The site on this target, a bacterial DNA-binding helix-turn-helix protein, sets nonpolar side chains among charges of both signs. A binder has to cover methionine, proline and isoleucine surfaces while accommodating nearby arginines and glutamates, which are costly to strip of water unless given a polar partner.

Target sequence: METLQISLAAARVNAGMTQEEVAKRMHVSKTTIVNWEKGKIVPGIPEMEMLSRIYRIPQNNIFLPCYSTKSRIK

Starting nanobody (VHH): QVQLVESGGGLVQAGGSLRLSCAASRSDITFDFMGWYRQAPGKQRELVADISRDGDTNYADSVKGRFTIARDNAKNTAYLQMNSLKPEDTAVYYCNALYYSGSFKSLWGQGTQVTVSS

Here is the predicted structure of the unmutated complex.
């Protein structure tokens, strides 16, 4: 079954949050949030679970550059 | 390690009420979220309600206006007040909590059966 996906940046903006606010909740630097959203670094599974809860969107609806190629094909 | 202890499930007539509790085994952990999911036979597990450390709540549409989630941070306990119960609410209810300790950790309770008879 195909699942509609949005980017991490889109999910954050839809949730009404700044990168700095998310960084505080995620216990990381703002730079880490920027790098996650650019696809330079991939969030780990526990971090994705927390982001999903903060953004109020299922993990399956979030597009990740490294995982998304595999997830979208599968 | 930390465990979640659930209580409050059981059998109730339609229109009745139940209150679920979920207490953490340690009081020194601050959970970023506490909440409940439920799973009925043949269905996927679904979010019922959760509450953030700051008190922000989120509810499934099917329970809005009937269920109320609250938390007592001093006791590290969450409560789900379930009113106006319907047979469709019959499911196993699982407590879930997320916290940070070097990494994010997700905990699940053992599940408690809620059965609503017509």
């Amino acid at each position: 079954m195909e699942t509609l996906q949005i980017s991490l940046a889109a999910a954050r903006v839809n949730a009404g949050m700044t990168q700095e606010e998310v960084a505080k909740r995620m216990h990381v630097s703002k730079t880490t949030i920027v790098n996650w959203e650019k696809g330079k670094i991939v969030p780990g599974i526990p971090e994705m679970e927390m982001l999903s809860r903060i953004y109020r969107i299922p993990q399956n609806n979030i597009f990740l550059p490294c995982y998304s190629t595999k997830s979208r094909i599968k | 390690q930390v465990q979640l202890v659930e209580s409050g499930g059981g059998l109730v007539q339609a229109g009745g009420s139940l209150r679920l509790s979920c207490a953490a085994s340690r009081s020194d952990i601050t959970f970023d979220f506490m909440g409940w999911y439920r799973q009925a036979p043949g269905k996927q597990r679904e979010l019922v309600a959760d509450i953030s450390r700051d008190g922000d709540t989120n509810y499934a549409d099917s329970v809005k206006g009937r269920f109320t989630i609250a938390r007592d941070n001093a006791k590290n306990t969450a409560y789900l007040q379930m009113n106006s119960l319907k047979p469709e609410d019959t499911a196993v209810y699982y407590c879930n909590a997320l916290y940070y300790s070097g990494s994010f950790k997700s905990l699940w309770g053992q599940g408690t059966q809620v059965t609503v008879s017509s």

Residues are numbered sequentially along each chain, not by an antibody scheme. All structures were computed, and the effect of each mutation was inferred from the modelled interface rather than measured. Each step was made on, and compared with, the best design so far, called the baseline.

In the starting model, the binder's Asp32 and Phe33 (CDR1) and Leu98 and Phe104 (CDR3) gathered around the target's Met50. Framework Tyr37 and CDR3 Asn96 hydrogen-bonded to the target's Arg53, while CDR2 met its Arg56.

## Step 1: Positions 32, 33 and 100

With Asp32Glu, Phe33Leu and Tyr100Phe, predicted affinity fell. In the baseline, Asp32 touched the target's Met50, Phe33 lay against its Met50, Arg53 and Ile54, and Tyr100 met its His27. Leucine lacks the flat aromatic face that suits methionine and arginine, which may have mattered, but the variant had no reliable pose in which to check this.

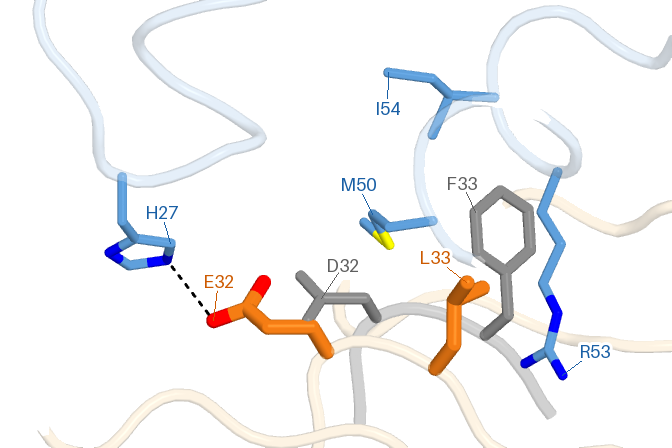
Phe33Leu and Asp32Glu near the target's His27, Met50, Arg53 and Ile54, with old side chains gray, new ones orange and target residues blue. Dashes in these pictures mark polar contacts in a single prediction; the description keeps to bonds found in a majority of the models.

## Step 2: Positions 33 and 100

The combination of Phe33Gly and Tyr100Phe was predicted to bind worse, and its placement on the target was uncertain. Glycine removed the entire side chain that had covered the target's Met50 and Ile54, and would also make CDR1 more flexible. That seemed a larger disturbance than losing the hydroxyl of Tyr100, although the two were not separated.

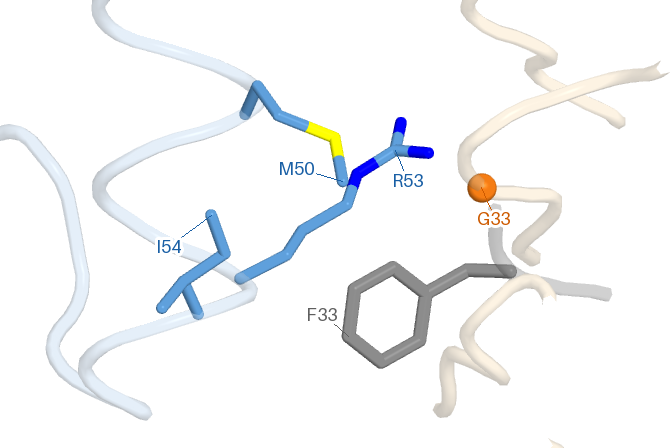
Phe33Gly with the target's Met50, Arg53 and Ile54.

## Step 3: Positions 32 and 104

Asp32Trp and Phe104Val together were expected to hurt binding. The binder's Phe104 had spanned the target's Met26, His27, Pro46, Glu47 and Met50, a patch probably too broad for valine. Tryptophan meanwhile replaced a small acid with a bulky ring beside the same Met50. No dependable complex emerged to distinguish these effects.

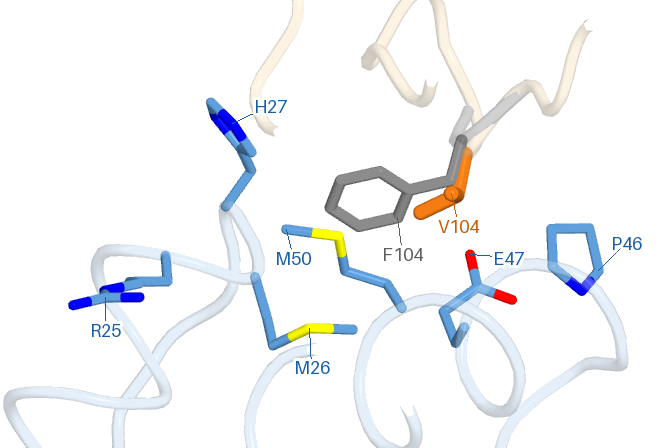
Phe104Val laid onto the earlier design's pose, with the target's Arg25, Met26, His27, Pro46, Glu47 and Met50.

## Step 4: Positions 98 and 100

Leu98Ile with Tyr100Met lowered predicted affinity and left the pose unresolved. The binder's Leu98 had fitted against the target's Glu49, Met50 and Arg53. Isoleucine is equally large but branches nearer the backbone, so it may have filled that space differently, while methionine offered no ring to the target's His27.

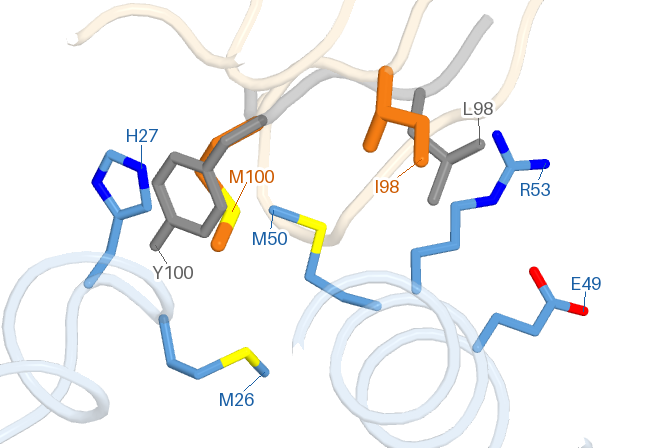
Leu98Ile and Tyr100Met with the target's Met26, His27, Glu49, Met50 and Arg53.

## Step 5: Positions 96, 100 and 104

After Asn96Lys, Tyr100Arg and Phe104Leu, the nanobody was predicted to bind worse. Lysine put a positive charge where Asn96 had hydrogen-bonded to the target's Arg53, inviting repulsion, and the other mutations removed both rings that had touched its His27. These explanations rested on the old contacts, as the new complex could not be modelled with confidence.

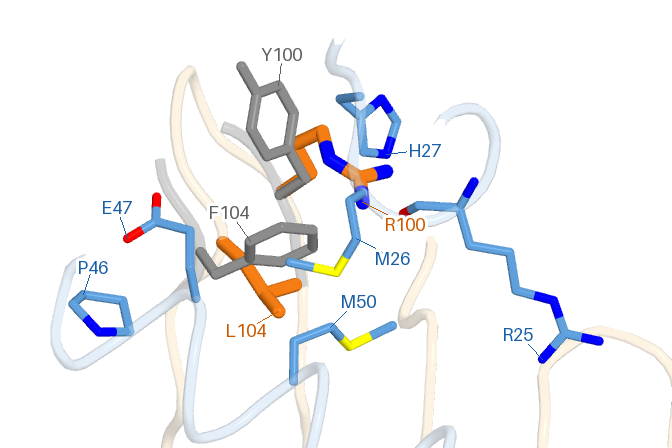
Phe104Leu and Tyr100Arg laid onto the earlier design's pose, with the target's Arg25, Met26, His27, Pro46, Glu47 and Met50.

## Step 6: Positions 100 and 104

Tyr100Asn and Phe104Ser were expected to weaken binding, and the model found no convincing arrangement for the pair of proteins. Two aromatic residues of CDR3 had become small and polar, presumably leaving the target's Met26, Pro46 and Met50 poorly covered. The starting design remained the baseline.

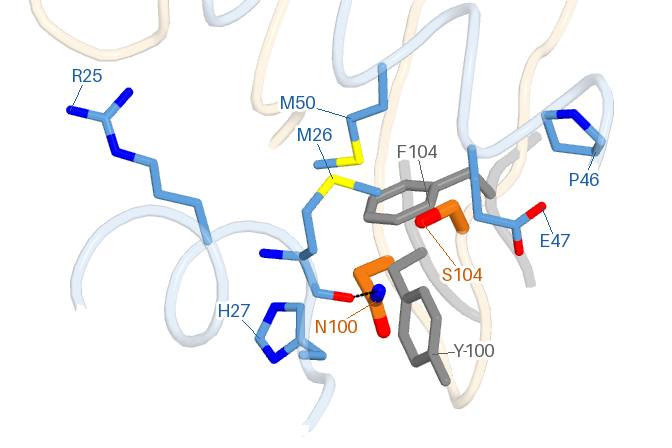
Phe104Ser and Tyr100Asn with the target's Arg25, Met26, His27, Pro46, Glu47 and Met50.

## Step 7: Positions 58 and 106

Asn58Phe and Ser106Tyr left predicted affinity about the same. Phe58 rested on the target's Arg56, as asparagine had. Tyr106 gave up serine's hydrogen bond to the target's Glu49 for one to the Pro46 backbone, and packed against both residues.

Elsewhere, the binder's Asp50 gained a salt bridge to the target's Arg56, but Thr57 lost its backbone hydrogen bond to that arginine, and Tyr37 and Leu98 lost some packing. The gains and losses apparently cancelled, and neither mutation was kept.

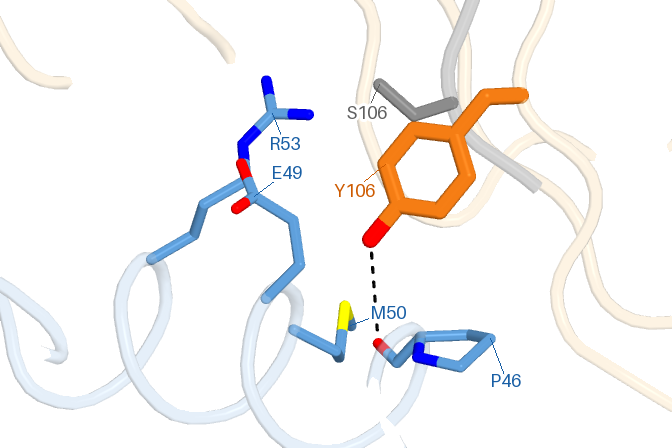
Ser106Tyr with the target's Pro46, Glu49, Met50 and Arg53.

## Step 8: Positions 58 and 104

With Asn58Met and Phe104Trp, predicted affinity rose. Met58 maintained the contact with the target's Arg56. Trp104 still covered the target's Met26, His27, Glu47 and Met50, and added a hydrogen bond to the Met26 backbone, while contacts from position 104 to Pro46 and from Phe33 to Ile54 lapsed.

The indole of tryptophan combines a broad nonpolar face with an NH donor, which phenylalanine lacks. This was a plausible source of the gain, though Met58 may have contributed. Both mutations entered the baseline.

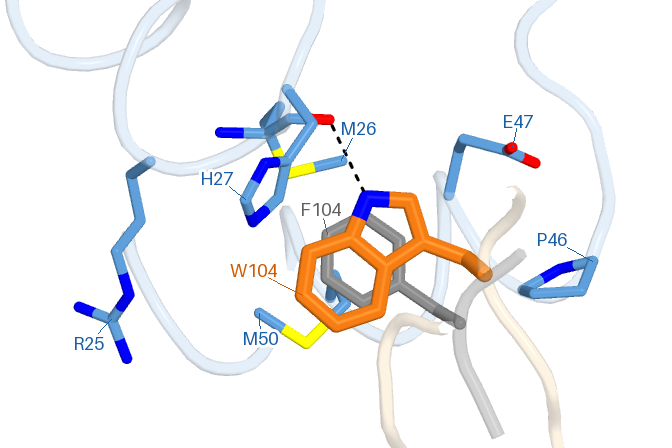
Phe104Trp with the target's Arg25, Met26, His27, Pro46, Glu47 and Met50.

## Step 9: Positions 35 and 57

The variant carrying Gly35Asp and Thr57Leu was predicted to bind worse. In CDR1, where glycine had made no lasting contact, Asp35 formed a salt bridge to the target's Arg53, but the binder's Asp50 lost its own bridge to that residue. One ion pair had thus replaced another, perhaps leaving two acids unfavorably close. Leu57 preserved the backbone hydrogen bond to the target's Arg56, so any cost it carried was not evident from the contacts.

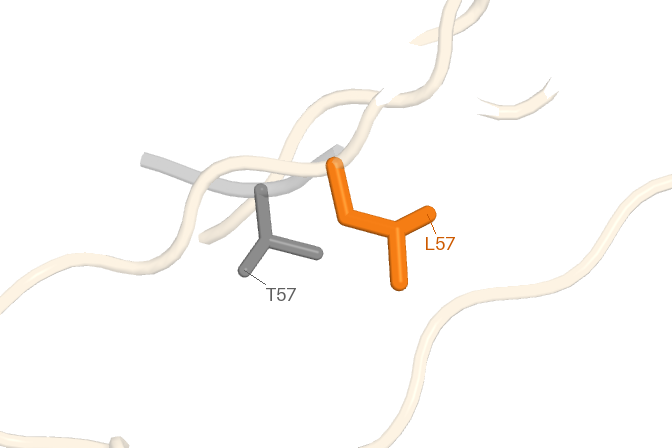
Thr57Leu, with no target residue close enough to be drawn.

## Step 10: Positions 35, 50 and 101

Gly35Asp, Asp50Gly and Ser101Gly produced a large rise in predicted affinity. Asp35 both packed against the target's Arg53 and formed a salt bridge with it, while Gly50 in CDR2 only grazed the arginine that Asp50 had bound. The binder's Asp32 gained a salt bridge to the target's Arg25, and Asn96 and Leu98 let go of Arg53.

Comparison with step 9 suggested that Asp35 worked best once the competing acid at binder position 50 was gone. Position 101 made no steady contact before or after, but an effect on the shape of CDR3 could not be excluded. All three mutations were carried forward.

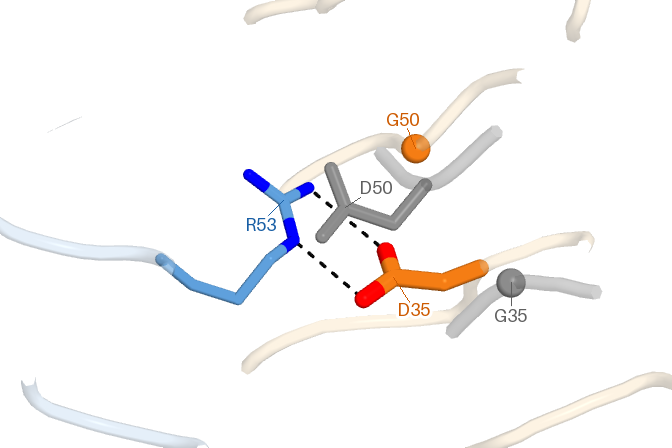
Asp50Gly and Gly35Asp with the target's Arg53.

## Step 11: Positions 50 and 100

On introducing Gly50Leu and Tyr100Phe, predicted affinity fell sharply. Leu50 scarcely reached the target's Arg53, and Phe100 kept the contact with its His27. The differences lay elsewhere: the binder's Tyr37, Asn96 and Leu98 re-engaged Arg53, but Asp35 no longer packed on it. The salt bridge from Asp32 to the target's Arg25 and a hydrogen bond from framework Gln44 to its Asn60 also disappeared. Bulk at binder position 50 may have shifted the fit around Arg53.

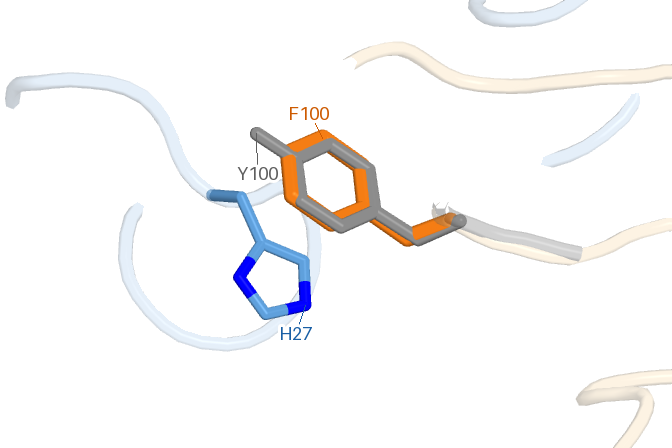
Tyr100Phe with the target's His27.

## Step 12: Positions 35 and 100

Asp35Gln and Tyr100Gln were expected to hurt binding badly, and no trustworthy pose was obtained. Glutamine can hydrogen-bond but is uncharged, so it could not reproduce the salt bridge to the target's Arg53. The ring against the target's His27 was removed at the same time, and either loss may have counted.

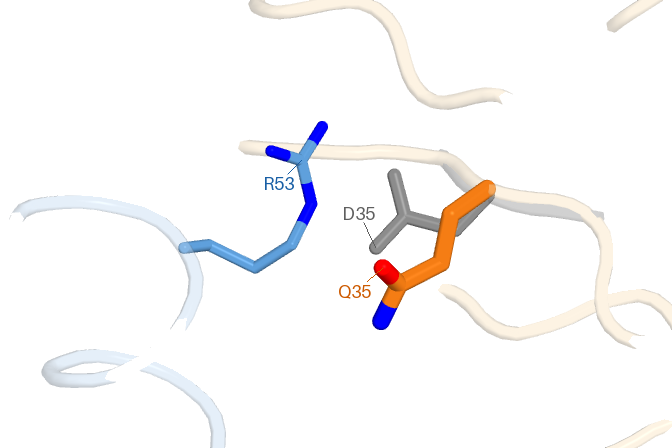
Asp35Gln laid onto the earlier design's pose, with the target's Arg53.

## Step 13: Positions 100 and 106

Tyr100Phe paired with Ser106Thr was predicted to bind worse. Phe100 still met the target's His27, and Thr106 still hydrogen-bonded to its Glu49, but the packing that Ser106 now made on the target's Pro46 was absent. The binder's Phe33 regained contact with the target's Ile54. These small differences did not clearly explain the decline.

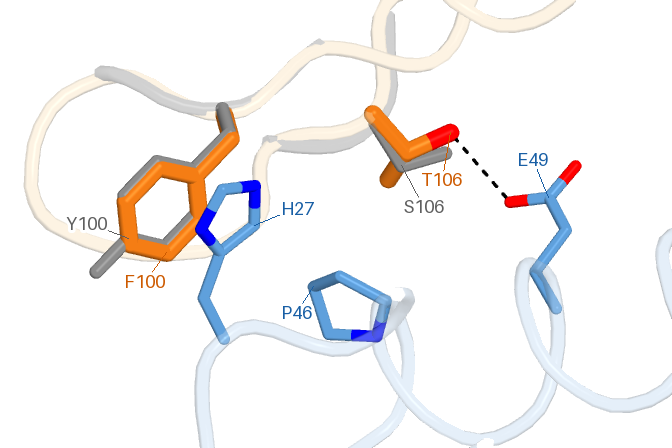
Ser106Thr and Tyr100Phe with the target's His27, Pro46 and Glu49.

## Step 14: Positions 96, 98 and 106

With Asn96Ser, Leu98Tyr and Ser106Leu, predicted affinity dropped steeply and the binding mode became uncertain. The binder's Asn96 had only brushed the target's Glu49, so the other mutations seemed likelier causes. Tyrosine may have been too large for Leu98's place against the target's Glu49 and Met50, and Leu106 had no hydroxyl to offer that glutamate.

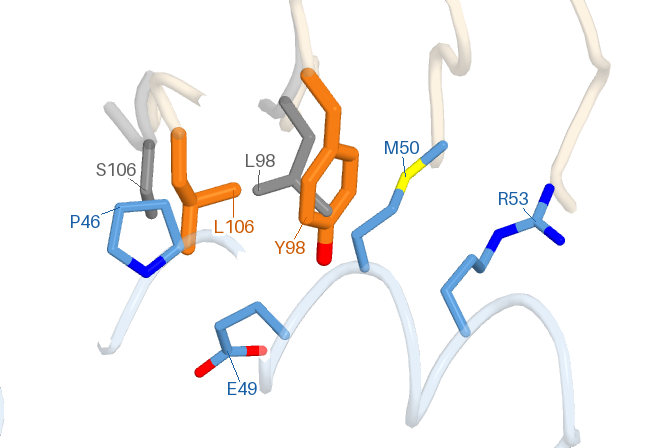
Leu98Tyr and Ser106Leu with the target's Pro46, Glu49, Met50 and Arg53.

## Step 15: Positions 33, 35 and 106

The set Phe33Tyr, Asp35Gly and Ser106Glu was predicted to bind far worse, without a settled pose. With glycine at both 35 and 50, the binder had neither of the acids that had paired with the target's Arg53. Glu106 also placed a negative charge where serine had bonded to the target's Glu49. Any effect of the added hydroxyl at position 33 was obscured.

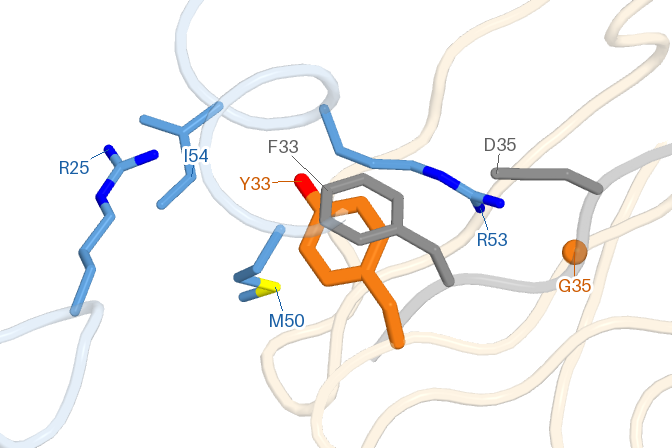
Phe33Tyr and Asp35Gly with the target's Arg25, Met50, Arg53 and Ile54.

## Step 16: Positions 33, 35 and 104

Phe33Glu, Asp35Glu and Trp104Gln caused a large fall in predicted affinity, and the nanobody docked differently. Glu33 made no steady contact, Glu35 hydrogen-bonded to the target's Ser7 instead of pairing with Arg53, and Gln104 moved to the target's Arg12, Val13 and Met17. Keeping a negative charge at position 35 was evidently not enough to hold the original pose when both rings on the target's Met50 were gone.

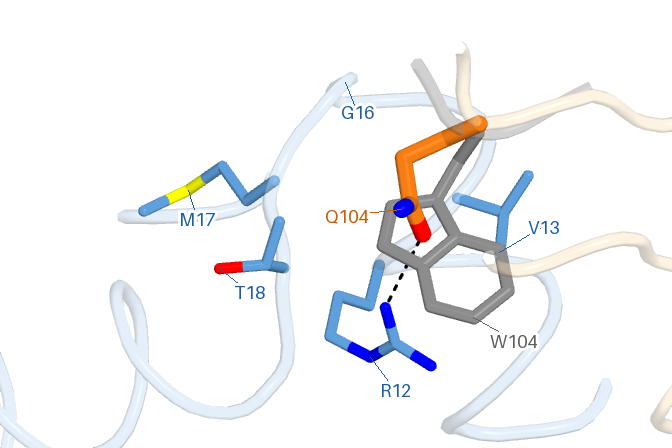
Trp104Gln with the target's Arg12, Val13, Gly16, Met17 and Thr18, the old binder laid onto the new pose.

## Step 17: Positions 32, 35 and 104

Asp32Ser, Asp35Gly and Trp104Phe were together expected to hurt binding. They removed the groups that had bonded to the target's Arg25, Arg53 and Met26 backbone, and the pose changed. Ser32 hydrogen-bonded to the target's Asn14, Gly35 had no persistent partner, and Phe104 lay on the target's Ile57, Pro58 and Asn61. Since phenylalanine had occupied the original patch in the starting design, the missing salt bridges were the more likely reason for the move.

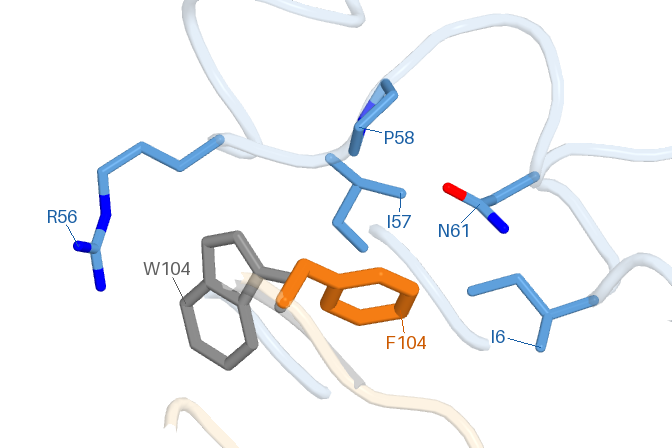
Trp104Phe with the target's Ile6, Arg56, Ile57, Pro58 and Asn61, the old binder laid onto the new pose.

## Step 18: Positions 32 and 104

For Asp32Glu with Trp104Gln, predicted affinity fell markedly, and the model could not place the binder reliably. Glutamate retained the charge that had paired with the target's Arg25, albeit on a longer arm. Glutamine retained a hydrogen-bond donor but not the ring surface over the target's Met26, Pro46 and Met50, which was probably the greater loss.

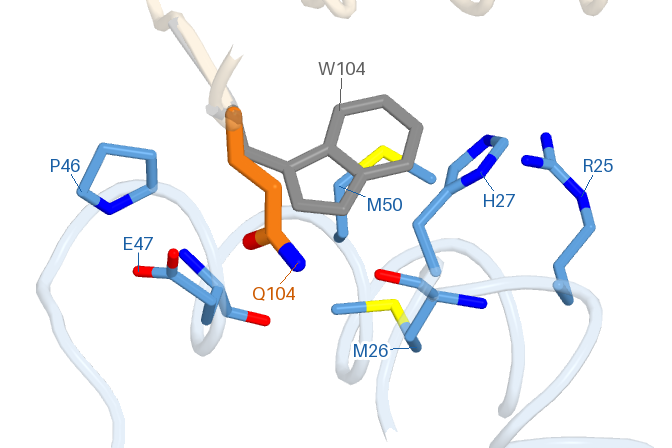
Trp104Gln laid onto the earlier design's pose, with the target's Arg25, Met26, His27, Pro46, Glu47 and Met50.

## Step 19: Positions 33 and 106

The double mutant Phe33Arg, Ser106Arg was predicted to bind much worse. Arg33 replaced a ring on the target's Met50 and Arg53 with a charge likely to repel the latter. Arg106 could in principle pair with the target's Glu49, but it is far longer than serine, and the pose was too uncertain to show whether it did.

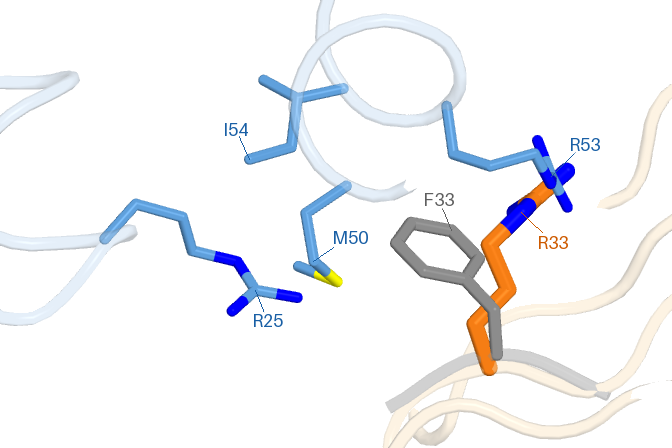
Phe33Arg laid onto the earlier design's pose, with the target's Arg25, Met50, Arg53 and Ile54.

## The resulting design and its interface

The best design was that of step 10, which differed from the start by Gly35Asp, Asp50Gly, Asn58Met, Ser101Gly and Phe104Trp. It was predicted to bind far better than the starting nanobody, although its modelled interface was only moderately confident.

Final sequence: QVQLVESGGGLVQAGGSLRLSCAASRSDITFDFMDWYRQAPGKQRELVAGISRDGDTMYADSVKGRFTIARDNAKNTAYLQMNSLKPEDTAVYYCNALYYGGSWKSLWGQGTQVTVSS

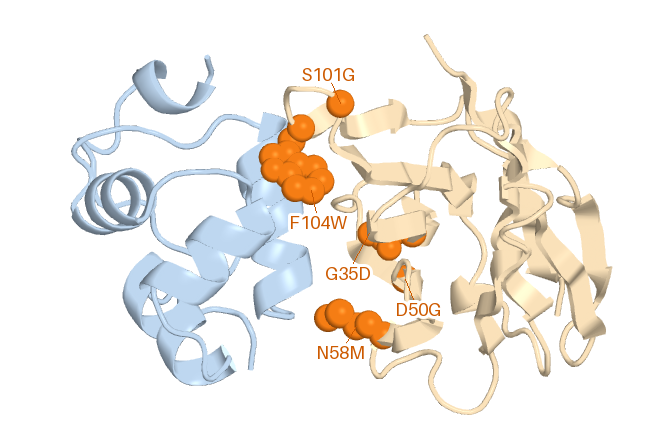
The whole final complex, with the target pale blue, the binder pale orange and side chains that differ from the start as orange spheres.

No mutation was tested alone, so the preferences at each position were inferences. The predictions favored a nonpolar cover for the target's Met50, made of Phe33, Leu98 and a large aromatic residue at binder position 104. Tryptophan there also reached the target's His27 and Pro46 and hydrogen-bonded to its Met26 backbone.

Around this core, the predictions favored short acids facing the target's arginines: Asp32 for Arg25, and Asp35 for Arg53, with glycine at binder position 50. The edges were held by Tyr100 on the target's His27, the Ser106 hydroxyl on its Glu49, the Thr57 backbone and Met58 on its Arg56, and Gln44 on its Asn60.

They argued against small or polar replacements for the rings at binder positions 33 and 104, against a second acid or a bulky residue at 50 alongside Asp35, against leaving the target's Arg53 without an acidic partner, and against placing like charges opposite its Arg53 or Glu49.